# Mutating a nanobody against 2-C-methyl-D-erythritol 2,4-cyclodiphosphate synthase

The target is 2-C-methyl-D-erythritol 2,4-cyclodiphosphate synthase from Thermotogaceae.

Target sequence: MNLRVGIGTDRHALKKPGKMVLGGVVVSEEVGLKGHSDADVVCHALIDALLGAAALGDIGEYFDQSERWRNASSLVMLKRMRDLLVEKGWTIVNVDVTVTCGAVKLSPFRERMVETLANSLGIDKDSVNVKFKTANNLGFEASEGASAIAVCLISRSSSG

Starting nanobody, numbered sequentially along the chain: QVQLVESGGGSVQAGGSLRLSCAASGNTDDIFVLGWFRQAPGKEREGVAALYTDNGKTYYADSVKGRFTVSLDNAKNTVYLQMNSLKPEDTALYYCAAAFLPLKKNPLDPRFYAYWGQGTQVTVSA

In silico complex, binder last:
Amino acid sequence: MNLRVGIGTDRHALKKPGKMVLGGVVVSEEVGLKGHSDADVVCHALIDALLGAAALGDIGEYFDQSERWRNASSLVMLKRMRDLLVEKGWTIVNVDVTVTCGAVKLSPFRERMVETLANSLGIDKDSVNVKFKTANNLGFEASEGASAIAVCLISRSSSG
Amino acid sequence: QVQLVESGGGSVQAGGSLRLSCAASGNTDDIFVLGWFRQAPGKEREGVAALYTDNGKTYYADSVKGRFTVSLDNAKNTVYLQMNSLKPEDTALYYCAAAFLPLKKNPLDPRFYAYWGQGTQVTVSA
Repeated sequence: MNLRVGIGTDRHALKKPGKMVLGGVVVSEEVGLKGHSDADVVCHALIDALLGAAALGDIGEYFDQSERWRNASSLVMLKRMRDLLVEKGWTIVNVDVTVTCGAVKLSPFRERMVETLANSLGIDKDSVNVKFKTANNLGFEASEGASAIAVCLISRSSSG
Repeated sequence: QVQLVESGGGSVQAGGSLRLSCAASGNTDDIFVLGWFRQAPGKEREGVAALYTDNGKTYYADSVKGRFTVSLDNAKNTVYLQMNSLKPEDTALYYCAAAFLPLKKNPLDPRFYAYWGQGTQVTVSA
């Protein structure tokens, strides 16, 4: 059995007014995040982690400035990343994500995020975890943006 | 969810030409990059040419620049590889491949392609 760990990160500045999408779930209609796509830091961090685990580089190698990409859902991109890993023979074992954001209370959305991410990744919701931090009024995440750190474990058979 | 079927391979003398075709079916609207790859016996698979479906931009390996041309017929969902001035070194099994993510860097790197055809043989005799 070949096991690999990946870690990924992303952060985006706040946009007011705006809509915030995290883990494929709308968590605010009043404040959002700036970015080229829907600025979903959770999905971006997971994509980055999955690339790392598979030794395929980082998220910057894939995200082009094409018009089709600019309008694409980060959740769709996460599913496409999962499809690439499956084609290369990888199974996603589990993922764990920490989101730091002072601007929006996120805990009410945990279960929906877990379900949405699990569906996109094609794994049981018991293999997906999302954690939230408020930044304790410190640093960028307290008032200027949101960030995510994602860790994943992937596996494949040594013989094939 | 994309099937790719290559055709047009065969035997030709050095200096000759061949045109390979790759018919795509299924969720073809999700394709961002179509690539041609080749593998000679005992060698690793290498990128030959790539085409971005949104703007038509193309990339070529240095070894084939000026001799090979990749093109796309959107109406037929078919990508072509026109191979001119063929050399014995071009002898290989040629694969069509599709990427569902926009490849910003290294569009000729096979690691970033999720869907592959079965390949078509090209043999160039001296």

All structures and binding outcomes here are computed predictions, not measurements.

## D54R+K104R

Q: Is D54R+K104R predicted to disrupt the binder's association with the target?

A: Yes, modelled association is disrupted, so the starting design remains the reference, the best design so far. Binder R104 keeps its hydrogen bonds to target G60 and E61, but R54 loses the aspartate's bond to target S66. Binder I31, F32 and T53 also lose contacts with target R68, perhaps because the two arginines repel.

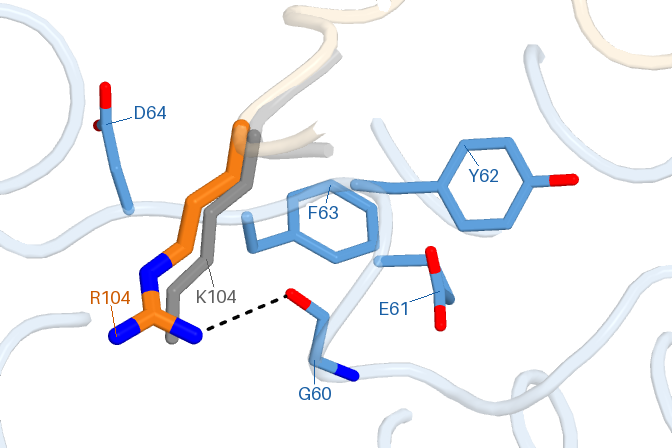
K104R beside target G60 through D64, with the old side chain gray, the new one orange and target residues blue. Dashes in these pictures mark polar contacts in a single prediction; only those that persist from model to model count as bonds in the text.

## R111K+A114D

Q: How does R111K+A114D compare with the reference in predicted affinity?

A: It is predicted to fall far short. In the reference, binder R111 touches target A55, L56 and K88, while A114 rests against target L84. The variant cannot be placed reliably. A charge beside that leucine may be costly, but either mutation could be responsible.

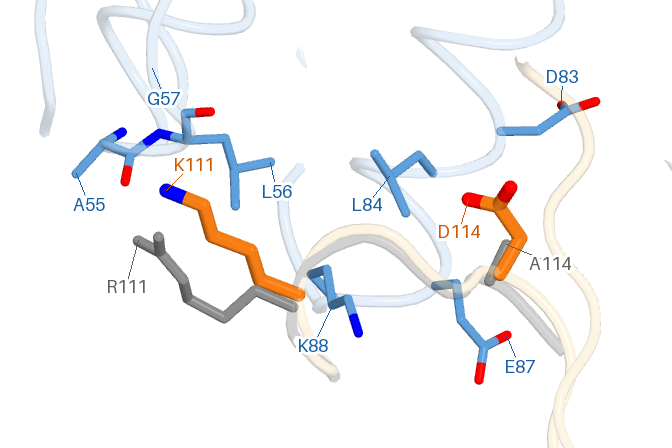
R111K+A114D laid onto the earlier design's pose, near target A55, L56, L84 and K88.

## F100E

Q: Would F100E be a stronger or weaker candidate for binding in the model?

A: Weaker, the prediction suggests. Binder F100 lies against target R80 and hydrogen-bonds to it through the backbone, whereas the variant has no dependable pose. Glutamate could in principle pair with arginine, but it removes a nonpolar surface and may be repelled by nearby target D83.

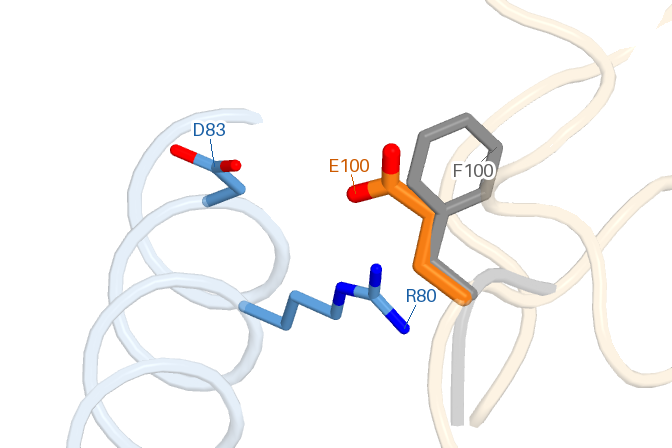
F100E beside target R80 and D83.

## F100I+P110V

Q: Is F100I+P110V modelled as a weaker or stronger partner for the target?

A: Stronger, by prediction, and it becomes the reference. Binder I100 and V110 keep the backbone hydrogen bonds to target R80 and K88, respectively. The phenylalanine's packing on R80 disappears, while binder Y115 gains contact with target E87. The CDR3 loop may settle more favorably, though neither mutation can take the credit alone.

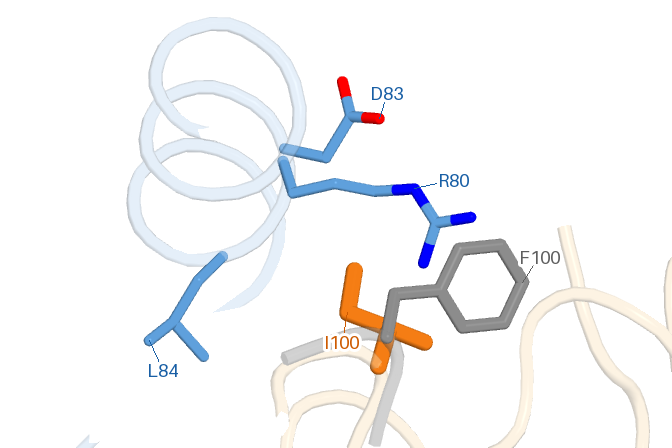
F100I beside target R80, D83 and L84.

## D29S

Q: Could D29S give the binder a tighter predicted hold?

A: No, the computed hold stays similar, and the mutation is not kept. Binder D29 hydrogen-bonds to target R68 through the backbone, while S29 only grazes it. Neither that bond nor the negative charge seems essential.

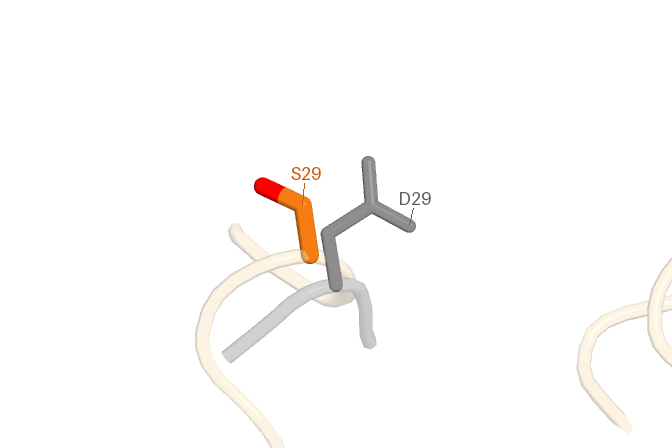
D29S, with no target residue close enough to be drawn.

## I31V+Y115W

Q: Does I31V+Y115W disrupt the modelled association?

A: Yes, predicted association suffers, and the reference stands. Binder V31 retains the backbone hydrogen bond to target R68, and W115 lies against target E87 as the tyrosine does. The contacts do not explain the decline.

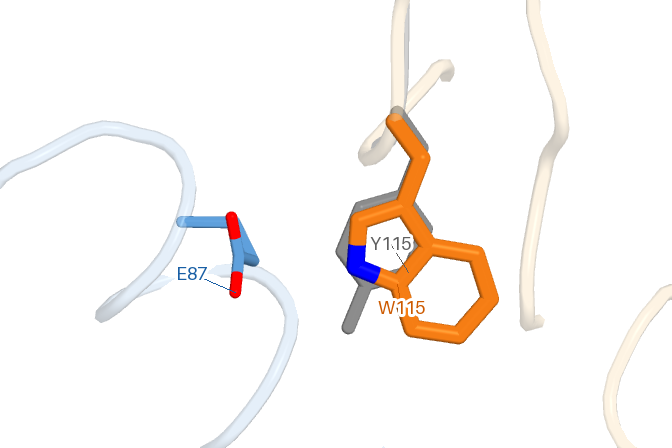
Y115W beside target E87.

## F32W+Y113T

Q: How does the computed affinity of F32W+Y113T compare with that of the reference?

A: It falls short in the prediction. Binder F32 touches target R68, while W32 also reaches target W69 and M77. Binder T113 keeps the backbone hydrogen bond to target K88. However, binder I100 loses its bond to target R80, and A114 its contact with target E87. Extra packing in CDR1 may come at the expense of CDR3.

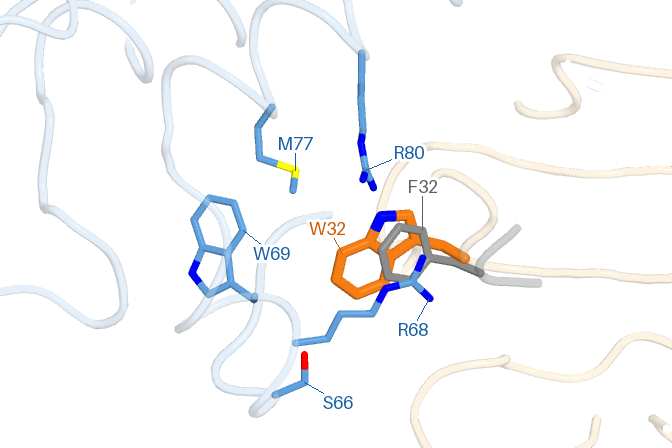
F32W near target R68, W69 and M77.

## F112Y

Q: Would F112Y be expected to make a stronger or weaker binding candidate?

A: Stronger, it seems from the model, and it joins the reference. Binder Y112 keeps the ring contact with target Y62 and adds a hydrogen bond to target E61. Binder R111 also trades its bond to the backbone of target A55 for a salt bridge with E61. Only a hydroxyl is added, and it probably helps by giving the target's carboxylate a partner without sacrificing aromatic packing.

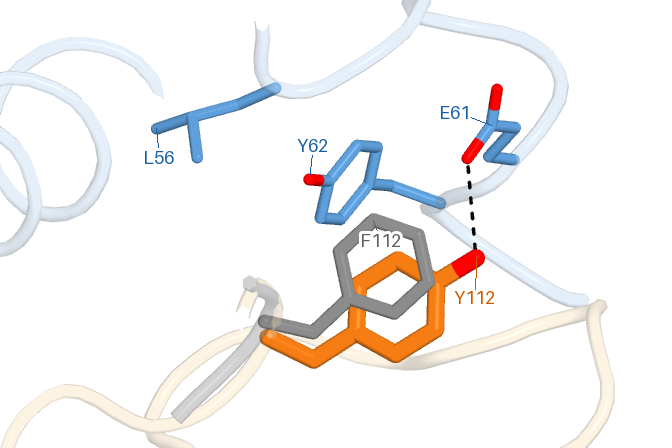
F112Y beside target L56, E61 and Y62.

## F32W+D54Y

Q: Is F32W+D54Y a weaker or stronger predicted partner?

A: Weaker, as computed, so it is dropped. Binder position 32 adds target W69 to its contact with R68, while position 54 only brushes target S66 and R68 before and after. Binder Y112 gains contact with target L56, but R111 gives up its salt bridge to target E61 and returns to target A55. Both F32W variants disturb CDR3 contacts, which casts suspicion on the tryptophan without isolating it.

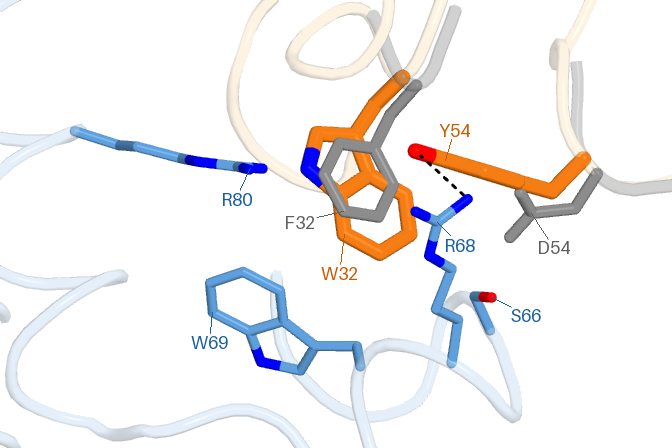
F32W+D54Y near target S66, R68, W69 and R80.

## L101F+A114D

Q: Could L101F+A114D tighten the binder's modelled hold?

A: No, the predicted hold is far looser. In the reference, binder L101 nestles among target Y62, F63, R80 and M81, and A114 meets target L84 and E87. The variant yields no trustworthy pose. Both A114D variants fare very poorly, plausibly because aspartate suits neither a leucine nor a glutamate neighbor, although each carries a second mutation.

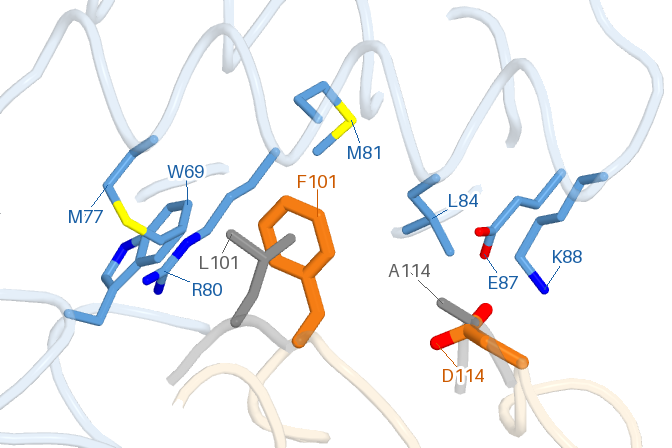
L101F+A114D near target R80, M81, L84 and E87.

## L101V+V110L

Q: Is L101V+V110L expected to disrupt association?

A: Yes, computed association is disrupted, and neither mutation is kept. The shorter binder V101 still touches target Y62, R80 and M81 but no longer reaches F63. Binder L110 keeps the backbone hydrogen bond to target K88, while A114 loses contact with target L84. Valine may underfill the pocket, though L110 could also contribute.

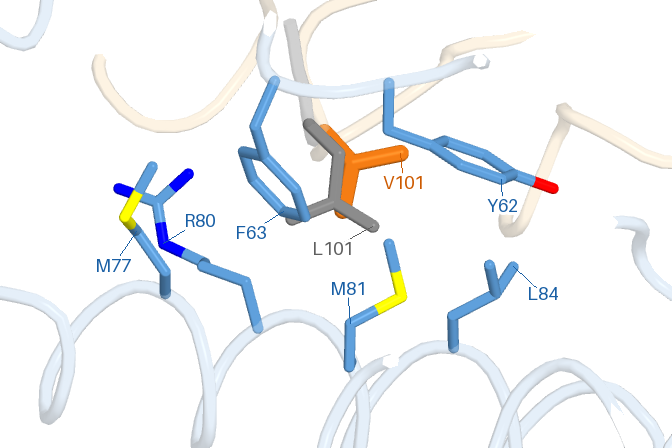
L101V among target Y62, F63, R80 and M81.

## D29Q+L101Y

Q: Where does D29Q+L101Y stand against the reference in predicted affinity?

A: It is predicted to outperform the reference, and replaces it. Binder Y101 keeps target Y62, F63 and M81 and touches L84 in place of R80. Binder Q29 makes a backbone hydrogen bond to target R68, which the outgoing D29 only skims.

Binder F32, P102 and Y112 gain packing on target W69, D64 and E61, respectively, while binder D30 loses a backbone bond to target R80. Tyrosine may fill the pocket better, but the two mutations' effects cannot be separated. That a ring fits here strengthens the case against A114D in L101F+A114D.

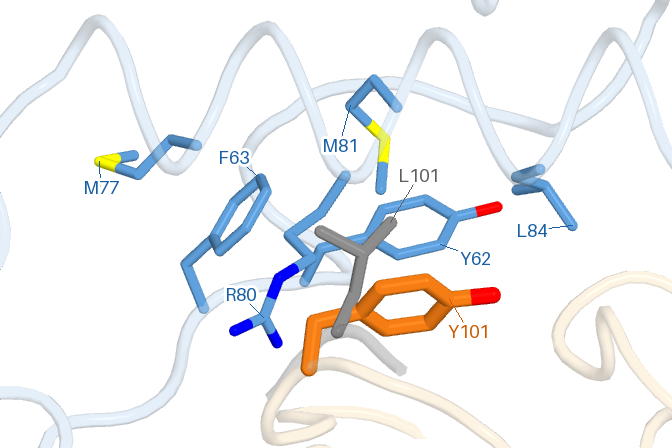
L101Y among target Y62, F63, M81 and L84.

## D54W+P102H

Q: Would D54W+P102H be a stronger or weaker candidate in predicted binding?

A: Far weaker, the model suggests. In the reference, binder D54 hydrogen-bonds to target S66 and forms a salt bridge with R68. Binder P102 shares a backbone bond with target F63 and fits against F63, D64, S66 and W69. The variant's placement is uncertain, and either larger ring might crowd this snug region.

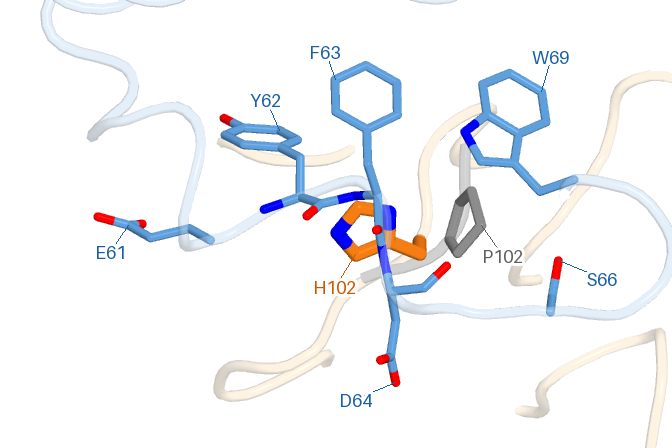
P102H laid onto the earlier design's pose, near target F63, D64, S66 and W69.

## D54N+Y112Q

Q: Is D54N+Y112Q computed to be a weaker or stronger partner?

A: Much weaker, by prediction, with no reliable pose. Asparagine lacks the charge that binder D54 uses to pair with target R68. Glutamine lacks the ring that binder Y112 lays against target E61 and Y62. Both can still form hydrogen bonds, so that ability alone seems insufficient at one or both positions.

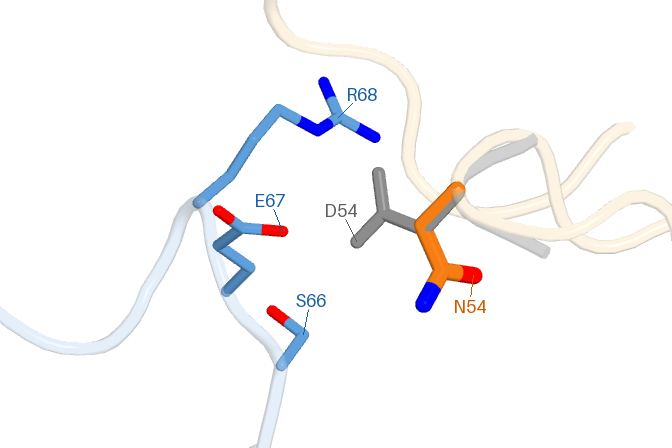
D54N laid onto the earlier design's pose, near target S66, E67 and R68.

## L103M

Q: Could L103M give a tighter computed hold on the target?

A: No, the modelled hold is far looser. Binder L103 presses against target Y62, whereas M103 makes only glancing contact with target E61, Y62 and D64. Binder D54 loses its bonds to target S66 and R68, and Y101 shifts from target L84 to R80. Leucine's branched shape may brace the loop in a way that flexible methionine cannot.

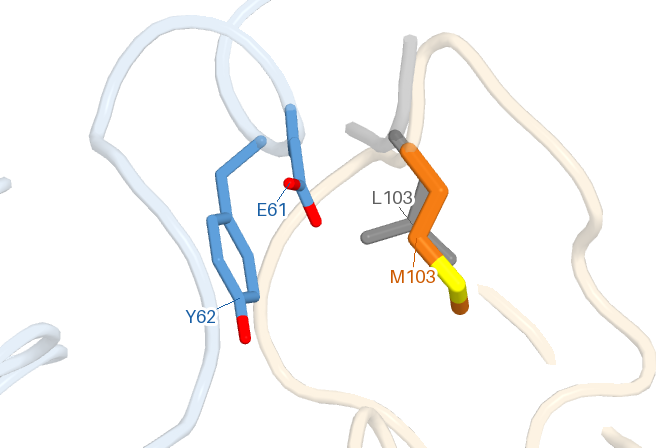
L103M beside target E61 and Y62.

## T53Q+R111Y

Q: Does T53Q+R111Y disrupt the predicted association?

A: Yes, modelled association is severely disrupted, and the reference stays. There, binder T53 hydrogen-bonds to target R68, while R111 lies against target L56 and pairs with E61. The variant cannot be positioned with confidence. Tyrosine cannot form the salt bridge, which is a plausible cause, but the longer glutamine may also fit poorly.

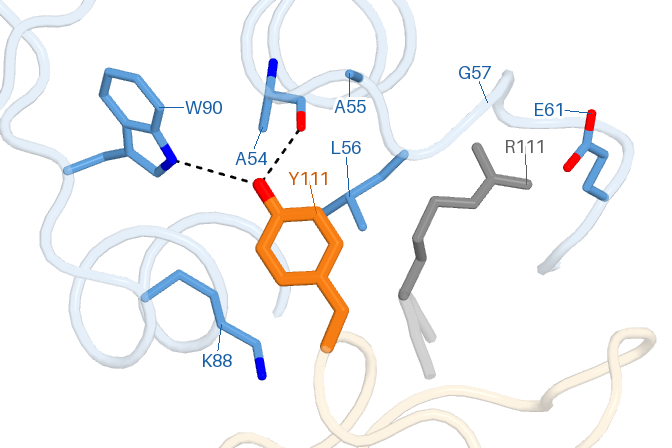
R111Y near target A55, L56, E61 and K88.

## The final design and what the target wants

The best design carries D29Q+F100I+L101Y+P110V+F112Y. It is predicted to bind far better than the start, with a confidently modelled interface.

Final sequence: QVQLVESGGGSVQAGGSLRLSCAASGNTQDIFVLGWFRQAPGKEREGVAALYTDNGKTYYADSVKGRFTVSLDNAKNTVYLQMNSLKPEDTALYYCAAAIYPLKKNPLDVRYYAYWGQGTQVTVSA

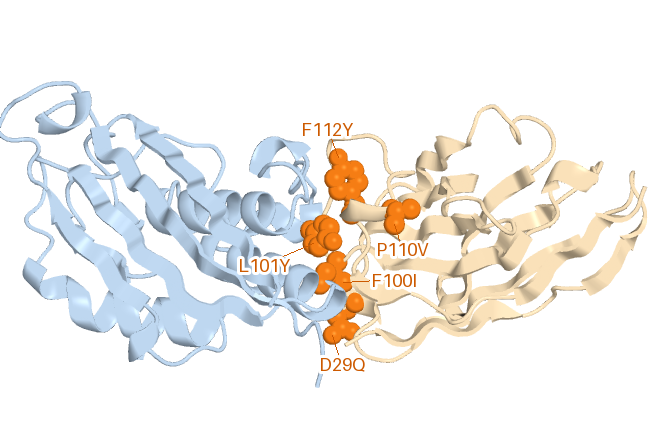
The final complex, with the target pale blue, the binder pale orange and side chains that differ from the start as orange spheres.

The predictions favor a CDR3 that fits closely around target Y62, F63, M81 and L84: tyrosine at binder position 101, proline at 102, leucine at 103 and a small, uncharged alanine at 114. Beside target E61 they favor the hydroxyl-bearing ring of binder Y112 and the positive charge of R111. Branched, nonpolar residues suit binder positions 100 and 110, whose backbones bond to target R80 and K88.

In the other loops, the favored design sets the binder's acidic D30 against target R80, and the binder's aromatic F32, polar T53 and acidic D54 around target R68. Binder position 29 appears tolerant.

The predictions argue directly against glutamate at binder position 100 and methionine at 103. On the less certain evidence of paired mutations, they also disfavor aspartate at 114, tryptophan at 32, a smaller residue at 101, loss of the ring at 112, and replacement of D54, P102 or R111.